# Antibody recognition of a glutaredoxin domain

The target is a glutaredoxin domain-containing protein from Desulfovibrionales. Its site spans helices rich in charged residues and histidines, together with neighbouring loops that expose hydrophobic side chains and backbone groups.

Target sequence: MSKIVKVYALSTCIHCKHCKEYLDERGQVYDCVYVDRLSGDERRDTIDAIKKVNPGLSFPTVLVGETAVIGFDKDALEKALED

Starting antibody Fv: VH: QVQLQQSGPRLVRPSQTLSLTCAISGDSITSPNVDYSWIRQSPSRGLEWLGRTSFYNNVINDYAVSVKSRITVNPDTSRNQFTLQLNSVTPEDTALYYCARLIMVVTEDDIDLRDYWGQGTLVTVSS VL: QSALTQPASVSGSPGQSITISCTGTSSDLGEEDDVNWYQQHPDKAPKVLLYENSKRPSGVSSRFSGSKSGNTASLTISGLQAEDQADYHCSSLTSSFQTVFGGGTKLTVL

The two are predicted to dock like this:
Amino acid sequence: MSKIVKVYALSTCIHCKHCKEYLDERGQVYDCVYVDRLSGDERRDTIDAIKKVNPGLSFPTVLVGETAVIGFDKDALEKALED
Amino acid sequence: QVQLQQSGPRLVRPSQTLSLTCAISGDSITSPNVDYSWIRQSPSRGLEWLGRTSFYNNVINDYAVSVKSRITVNPDTSRNQFTLQLNSVTPEDTALYYCARLIMVVTEDDIDLRDYWGQGTLVTVSS
Amino acid sequence: QSALTQPASVSGSPGQSITISCTGTSSDLGEEDDVNWYQQHPDKAPKVLLYENSKRPSGVSSRFSGSKSGNTASLTISGLQAEDQADYHCSSLTSSFQTVFGGGTKLTVL
């Protein structure tokens, strides 16, 4: 019962670095997408997808299966990972 | 027109606490994707990062190892400012102190880093 | 003293290209650590010149370019101009949430 975990991040984002450290310490496998390193249609499509769950387009935006966790909200992230 | 205005004393006695304030105008301190830092500069050490407060849905602070036991950086959202408190200062803390705001602006068409700096405050720690 | 090593000074003539190096340990300037470059004119605050190793903020001339290989980052200024005379600093955001700076490089345009 492993959930797919994806982190949308900016490479300059300190909260994103803290979020990744938390996930690493927990032993959680995840994919990290650095939006600021994308270009062209891929960046536009990715931003559009993020906006559907986070209209404010703030980082990190974490998907745990179908559940979105906005920002590095440790309590919400822990709860989503445990479900 | 985002601007950062520093205030605070220019002379502090050894063993006292150095307190500086950085007021932000033209934008909210709680804007997303933003880091606020205190950075100092001296001839002997060059630029030295002291700490940051980062805003999003919650606040995360990070401090330089060299000052971690003596430093606090506090945001004050009601006054749209953030502060530096550096305890137990010595003459080695004499420096030009800057506050800085680095924000990543992200839109569908553009990604851009914008930096804003205070005017600098030369603080002397001397008897 | 400084976590990152830069040459203390570099000089060039108008129209030439120059390169400033910034070297650290793998913990201070490793594969995952992003380097910023700052330009600082006398009596002014620093200004971000490059971020994420090579990206230019809006308004920064394409004469400024950057790269990183191994534990060394490089800033290249092409078509050197008199107004490029300034101090240049590199920084790295480490995996331990530290920001570390180089000692700075004074560029003189002759």
């Amino acid at each position: 019962m492993s959930k797919i975990v994806k982190v949308y991040a900016l490479s300059t984002c300190i909260h994103c670095k803290h979020c990744k450290e938390y996930l690493d310490e927990r032993g959680q496998v995840y994919d990290c997408v650095y939006v600021d390193r994308l270009s062209g249609d891929e960046r536009r499509d990715t931003i559009d997808a993020i906006k559907k769950v986070n209209p404010g387009l703030s980082f990190p935006t974490v998907l745990v299966g179908e559940t979105a966790v906005i920002g590095f909200d440790k309590d919400a992230l822990e709860k989503a990972l445990e479900d | 027109q985002v601007q950062l205005q520093q205030s605070g004393p220019r002379l502090v006695r050894p063993s006292q606490t150095l307190s500086l304030t950085c007021a932000i105008s033209g934008d909210s301190i709680t804007s997303p994707n933003v880091d606020y830092s205190w950075i100092r500069q001296s001839p002997s050490r060059g630029l030295e990062w002291l700490g940051r407060t980062s805003f999003y849905n919650n606040v995360i602070n990070d401090y330089a190892v060299s000052v971690k036991s003596r430093i606090t950086v506090n945001p004050d959202t009601s006054r749209n400012q953030f502060t530096l408190q550096l305890n137990s200062v010595t003459p080695e803390d004499t420096a030009l102190y800057y506050c800085a705001r680095l924000i990543m602006v992200v839109t569908e068409d553009d990604i851009d880093l914008r930096d804003y700096w205070g005017q600098g405050t030369l603080v002397t720690v001397s008897s | 003293q400084s976590a990152l090593t830069q040459p203390a000074s570099v000089s060039g003539s108008p129209g030439q290209s120059i390169t400033i190096s910034c070297t650290g340990t793998s913990s201070d300037l490793g594969e995952e650590d992003d380097v910023n470059w700052y330009q600082q004119h006398p009596d002014k605050a620093p200004k971000v010149l490059l971020y994420e190793n090579s990206k230019r903020p809006s308004g920064v001339s394409s004469r400024f370019s950057g790269s990183k290989s191994g534990n060394t980052a490089s800033l290249t200024i092409s078509g050197l101009q008199a107004e490029d005379q300034a101090d240049y600093h590199c920084s790295s955001l480490t995996s331990s949430f530290q920001t570390v700076f180089g000692g700075g490089t004074k560029l003189t345009v002759l």

The structures and binding effects described here, however plausible, are computed predictions rather than measurements. Antibody residues carry H: or L: for the heavy or light chain and are numbered sequentially along each; target residues have no prefix. Each variant is made from and compared with the reference, the best design so far.

## CDR-H3 and CDR-H2 against the helices

H:Glu108Thr shortens a CDR-H3 residue that touches Ile47 and forms a salt bridge with Lys51, but lies near the like-charged Asp48. Predicted binding is unchanged, and the starting design remains the reference. Threonine contacts Arg44 and hydrogen-bonds to Lys51, so relief from repulsion may offset the lost bridge.

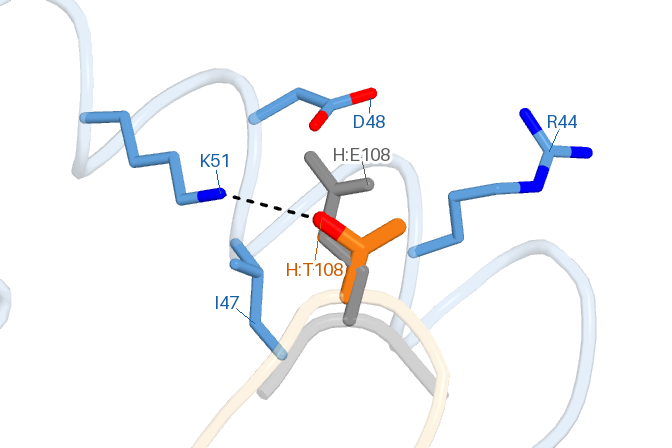
H:Glu108Thr, with the old side chain gray, the new one orange, and target residues Arg44, Ile47, Asp48 and Lys51 blue. Dashes in these pictures mark polar contacts in a single prediction; a bond that most other predictions lack is treated as absent in the text.

In CDR-H2, H:Ser54Asn replaces a serine that rests against His15 and hydrogen-bonds to it through the antibody backbone. The edit is predicted to be harmless but is not kept. Asparagine loses that bond yet still touches His15, which may suffice.

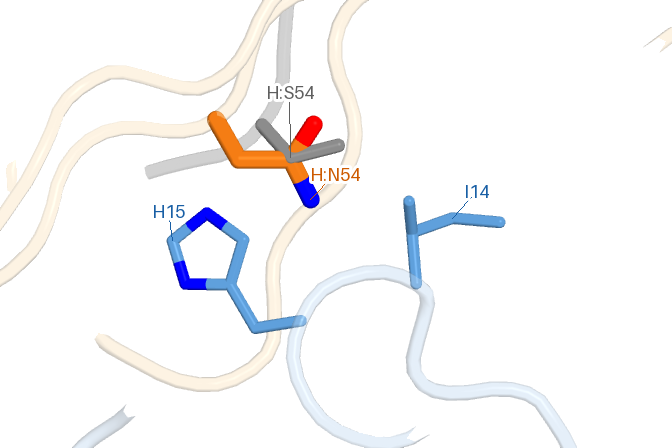
H:Ser54Asn beside Ile14 and His15.

H:Asp109Glu lengthens the CDR-H3 acid that pairs with Arg44. Computed binding holds steady, and the reference stands. Glutamate loses the salt bridge and only grazes Arg43, suggesting that the bridge contributes little.

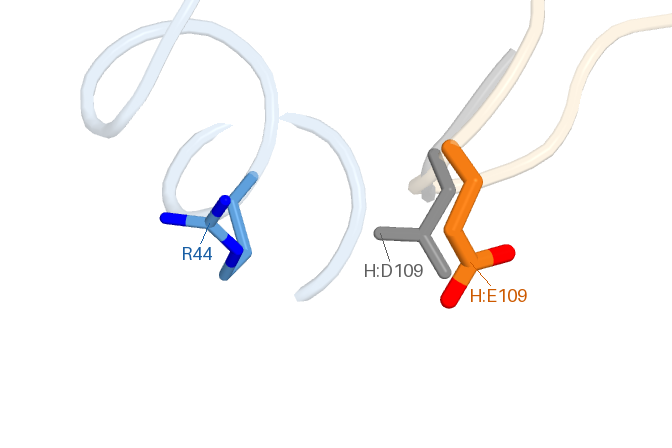
H:Asp109Glu with Arg44.

H:Glu108Tyr puts an aromatic ring in place of the glutamate beside Ile47, Asp48 and Lys51. Predicted binding is improved, and this variant becomes the reference. Tyrosine lies along Arg44, Ile47 and Asp48, hydrogen-bonding to Asp48 and, through its backbone, to Arg43. Elsewhere, L:Asp34 gains a salt bridge with Lys17, while H:Val106 and H:Ile111 lose some hydrophobic contact. Since threonine also removes the charge, the benefit probably involves tyrosine's broader fit along the helix.

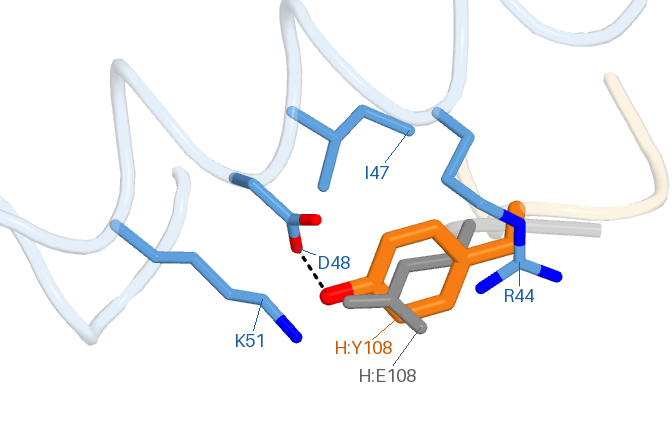
H:Glu108Tyr with Arg44, Ile47, Asp48 and Lys51.

## The heavy-chain loops around Leu10 and His15

H:Phe55Tyr adds a hydroxyl to a CDR-H2 ring that only brushes His15. The variant is equivalent by the score and is set aside. Tyrosine is just as peripheral, apparently giving the hydroxyl little to do.

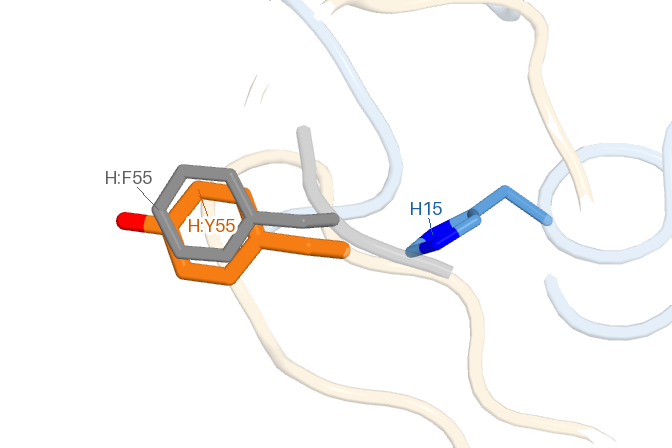
H:Phe55Tyr near His15.

H:Met104Ile introduces a branched side chain where CDR-H3 meets Leu10 and Thr12. Predicted binding is unchanged, so methionine stays. Isoleucine keeps Leu10 but loses Thr12, amid gains and losses nearby. Either hydrophobic residue seems adequate to cover the leucine.

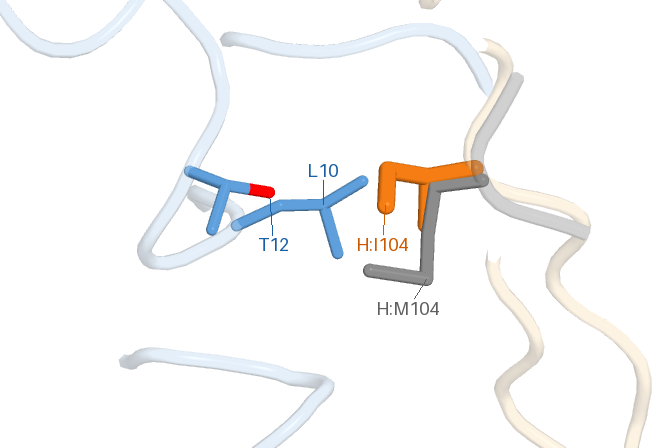
H:Met104Ile beside Leu10 and Thr12.

H:Tyr36Asp places an acid at a CDR-H1 position with no persistent target contact. Computed binding goes up, and the edit joins H:Tyr108 in the reference. Aspartate also stays clear of the target, but H:Asp35 now touches Ile14, and H:Ser54 and H:Tyr56 gain hydrogen bonds to His15 and Ser58, respectively. H:Asn33 loses some contacts, and the L:Asp34 salt bridge disappears. The effect is presumably indirect, perhaps a shift in how the loops sit.

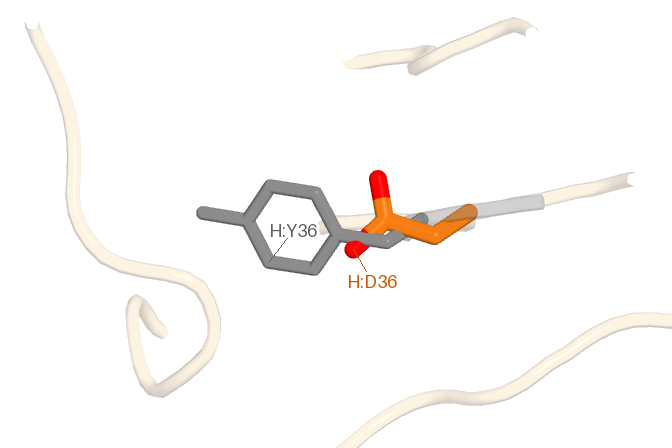
H:Tyr36Asp, with no target residue close enough to be drawn.

H:Tyr56Ser removes the CDR-H2 ring that touches and hydrogen-bonds to Ser58. This is predicted to be harmless, and the reference stands. Serine contacts His15 and bonds to the Phe59 backbone, an exchange that may compensate for the missing ring.

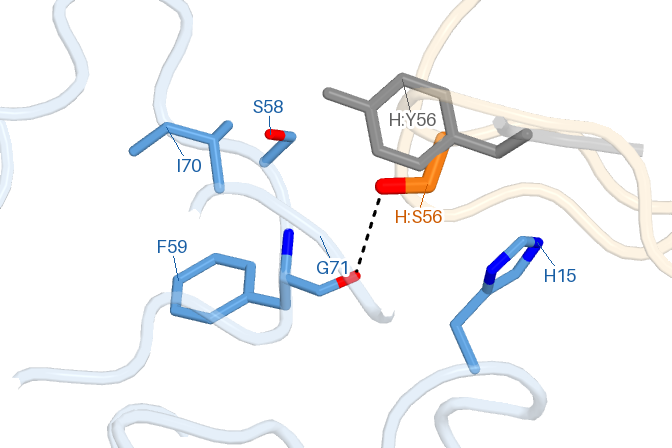
H:Tyr56Ser among His15, Ser58, Phe59, Ile70 and Gly71.

## Charged residues at the rim

L:Glu32Asp shortens a CDR-L1 acid that has no lasting contact with the target. Computed binding stays level, and the edit is dropped. Aspartate merely skims Lys17, probably too lightly to matter.

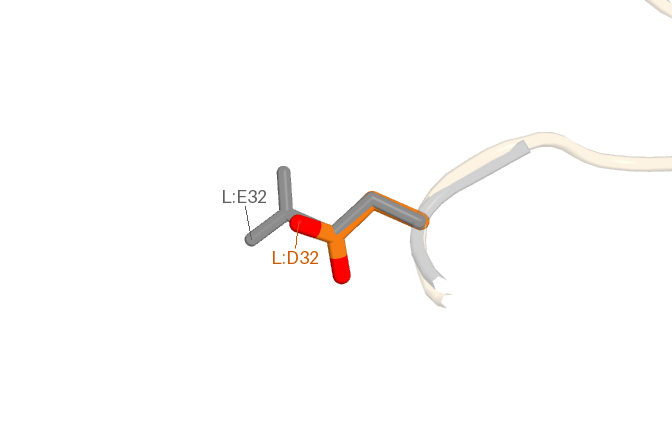
L:Glu32Asp, with no target residue near enough to be shown.

H:Asp109Lys reverses the charge of the salt-bridge partner of Arg44. Predicted binding is unchanged, and aspartate is retained. Like glutamate, lysine makes only glancing contact with Arg43. Both variants suggest that the bridge is dispensable, as exposed ion pairs often are when water competes for the charges.

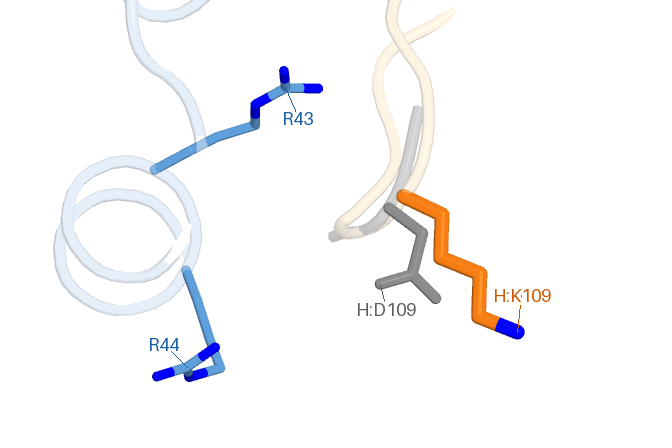
H:Asp109Lys near Arg43 and Arg44.

## CDR-H2 and the other loops facing the helices

H:Tyr56Gln and H:Tyr108Thr together replace the ring on Ser58 and the ring along Arg44, Ile47 and Asp48. The variant is superior by the score and becomes the reference, keeping H:Asp36. Glutamine touches His15 and hydrogen-bonds to the Phe59 backbone, while threonine contacts Arg44 and bonds to Lys51. H:Asn33 regains its bond to the Leu57 backbone, and H:Ile111 its contact with Val35. The smaller side chains may let the loops settle better, but neither edit can be credited alone.

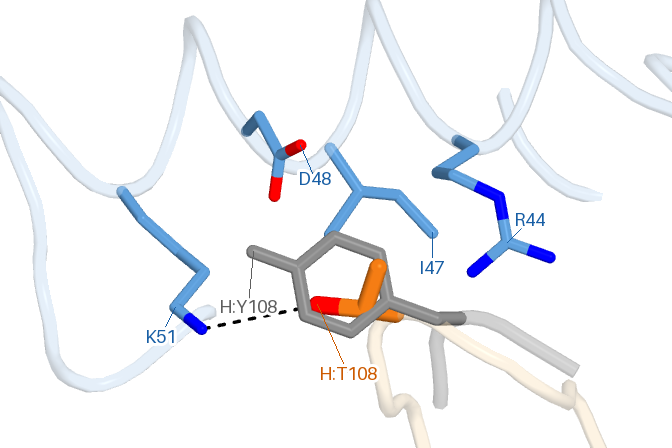
H:Tyr108Thr with Arg44, Ile47, Asp48 and Lys51.

H:Ile60Asn makes a hydrophobic contact with His15 and His18 polar, while L:Asp34Asn neutralizes a CDR-L1 acid touching Thr12. Computed binding goes down sharply, and neither edit is kept. H:Asn60 hydrogen-bonds to His18 but leaves His15, and L:Asn34 bonds to the Ser11 backbone. The new bonds may not repay the lost hydrophobic cover and the cost of shedding water, although either edit could be responsible.

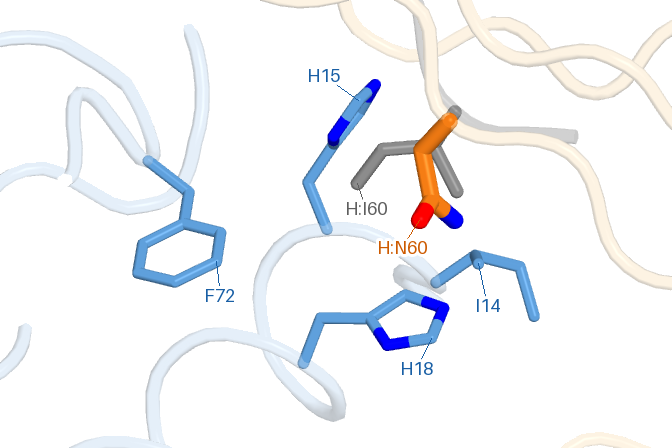
H:Ile60Asn among Ile14, His15, His18 and Phe72.

## CDR-L2 beside Asp36

L:Glu52Asn removes a charge that lies against Ser11, Thr12 and the target's similarly charged Asp36. The edit is predicted to be harmless and is not adopted. Asparagine scarcely reaches these residues or Arg37, so reduced repulsion and lost contact may cancel.

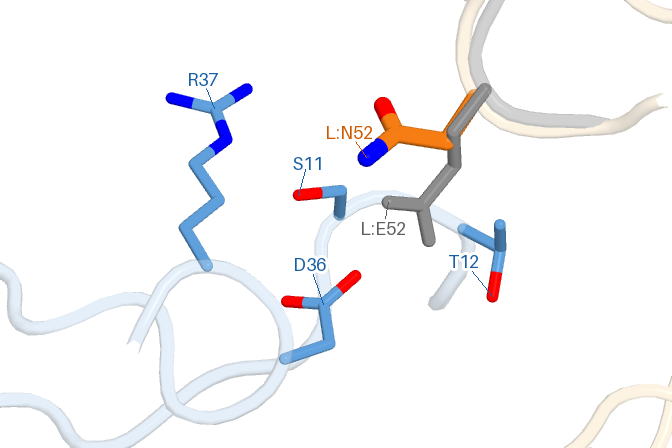
L:Glu52Asn with target residues Ser11, Thr12, Asp36 and Arg37.

## The target loop from Gly56 to Phe59

H:Pro32Leu replaces a CDR-H1 proline resting on Ser58. Predicted binding is reduced, so proline stays. Leucine still touches Ser58, and the contacts do not explain the loss; proline's rigidity may help to shape the antibody loop.

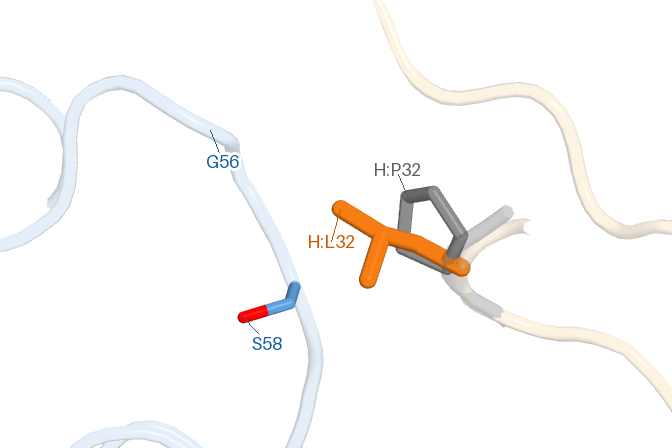
H:Pro32Leu beside Gly56 and Ser58.

H:Asn33Thr alters the next residue, which contacts Leu10 and hydrogen-bonds to the backbone of Leu57 and Phe59. The edit is predicted to be very harmful and is discarded. Threonine keeps no stable hold on the target, and H:Thr108 also loses Arg44 and Lys51. The shorter, branched side chain probably cannot replace an amide that both donates and accepts hydrogen bonds at this distance.

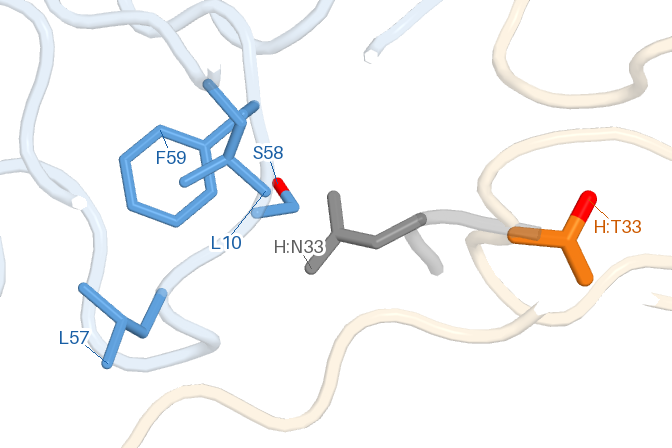
H:Asn33Thr with Leu10, Leu57, Ser58 and Phe59.

H:Thr107Ser takes a methyl group from a CDR-H3 residue in faint contact with Ile47. Computed binding is unchanged, as is the reference. Serine only brushes Ile47 and Leu57, consistent with a minor role for this side chain.

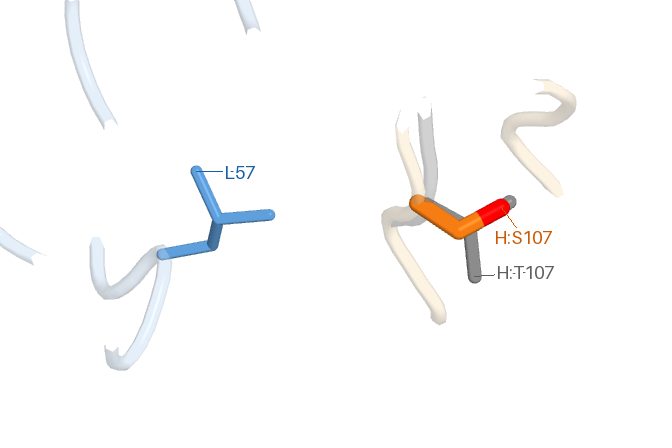
H:Thr107Ser near Leu57.

H:Gln56Tyr restores the ring where glutamine meets His15 and the Phe59 backbone, and H:Thr108Gln lengthens the partner of Arg44 and Lys51. The pair is inferior by the score and is not carried forward. Tyrosine keeps His15 but bonds to Ser58 in place of Phe59, while H:Gln108 touches Ile47 and bonds to Asp48. H:Asn33 loses its bond to Leu57. Looser attachment to this loop's backbone may be the cause, though the edits' effects cannot be separated.

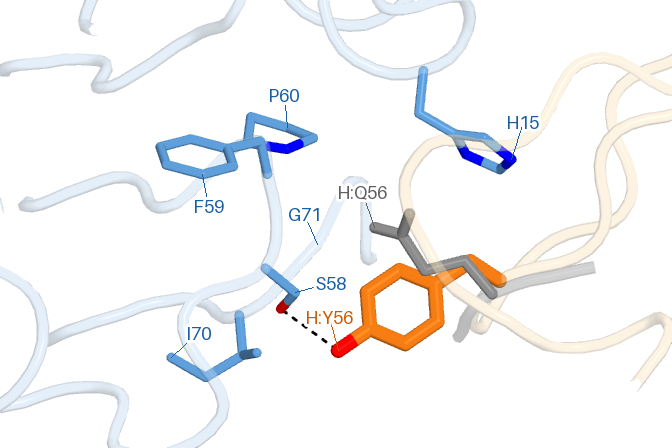
H:Gln56Tyr among His15, Ser58, Phe59, Pro60, Ile70 and Gly71.

H:Ser54Gln and H:Val106Trp enlarge, respectively, the serine hydrogen-bonded to His15 and the CDR-H3 valine seated against Leu10 and Phe59. Predicted binding is greatly reduced, and the reference stands. Glutamine touches Ile14 and His15 without serine's bonds. Tryptophan leaves Leu10 and spreads over Val35, Ile47, Leu57 and Phe59. H:Asn33 and H:Asn58 lose bonds to the backbone of Leu57 and Phe72, although H:Gln56 gains one to Phe72. Bulk at either position may displace the neighbouring loops.

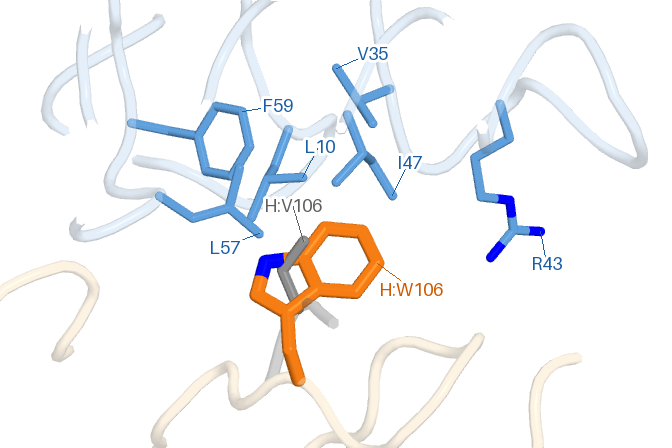
H:Val106Trp among Leu10, Val35, Arg43, Ile47, Leu57 and Phe59.

## The whole interface

The best design is the reference established by H:Tyr56Gln with H:Tyr108Thr. It differs from the start by H:Tyr36Asp, H:Tyr56Gln and H:Glu108Thr, its predicted binding is greatly improved, and its interface is modelled with confidence.

Final sequence: VH: QVQLQQSGPRLVRPSQTLSLTCAISGDSITSPNVDDSWIRQSPSRGLEWLGRTSFQNNVINDYAVSVKSRITVNPDTSRNQFTLQLNSVTPEDTALYYCARLIMVVTTDDIDLRDYWGQGTLVTVSS VL: QSALTQPASVSGSPGQSITISCTGTSSDLGEEDDVNWYQQHPDKAPKVLLYENSKRPSGVSSRFSGSKSGNTASLTISGLQAEDQADYHCSSLTSSFQTVFGGGTKLTVL

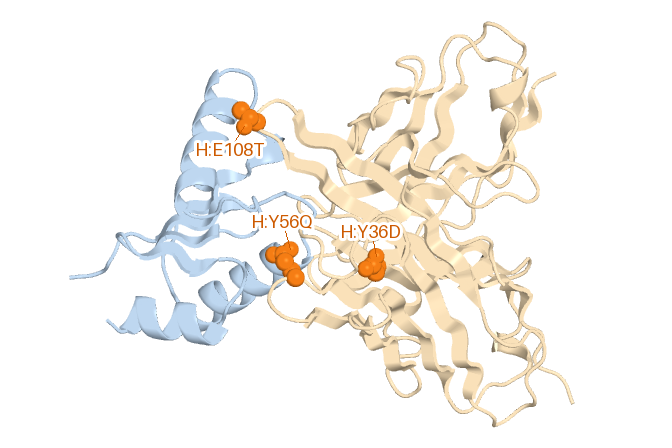
The final complex, with the target pale blue, the antibody pale orange and the side chains that differ from the start as orange spheres.

The predictions favor a binder that meets the target's exposed backbone with amide side chains. H:Asn33, bonded to Leu57 and Phe59, is the clearest case, with rigid H:Pro32 preferred beside it. H:Gln56 also bonds to Phe59, and the unedited H:Asn57 and H:Asn58 to Ile70 and Phe72. The favored design pairs H:Gln56 with neutral, hydrogen-bonding H:Thr108 on the charged helix, and has aspartate at H:36, outside the contact surface.

It also keeps moderately sized hydrophobic residues at H:104 and H:106 over Leu10, isoleucine at H:60 over His15 and His18, and a small polar residue at H:54, though the evidence for H:60 and H:106 comes only from paired edits. Charge at H:109 and L:52 matters little to computed binding. The predictions argue against giving up the H:Asn33 amide, enlarging H:54 and H:106 together, combining H:Tyr56 with H:Gln108, or placing asparagine at both H:60 and L:34.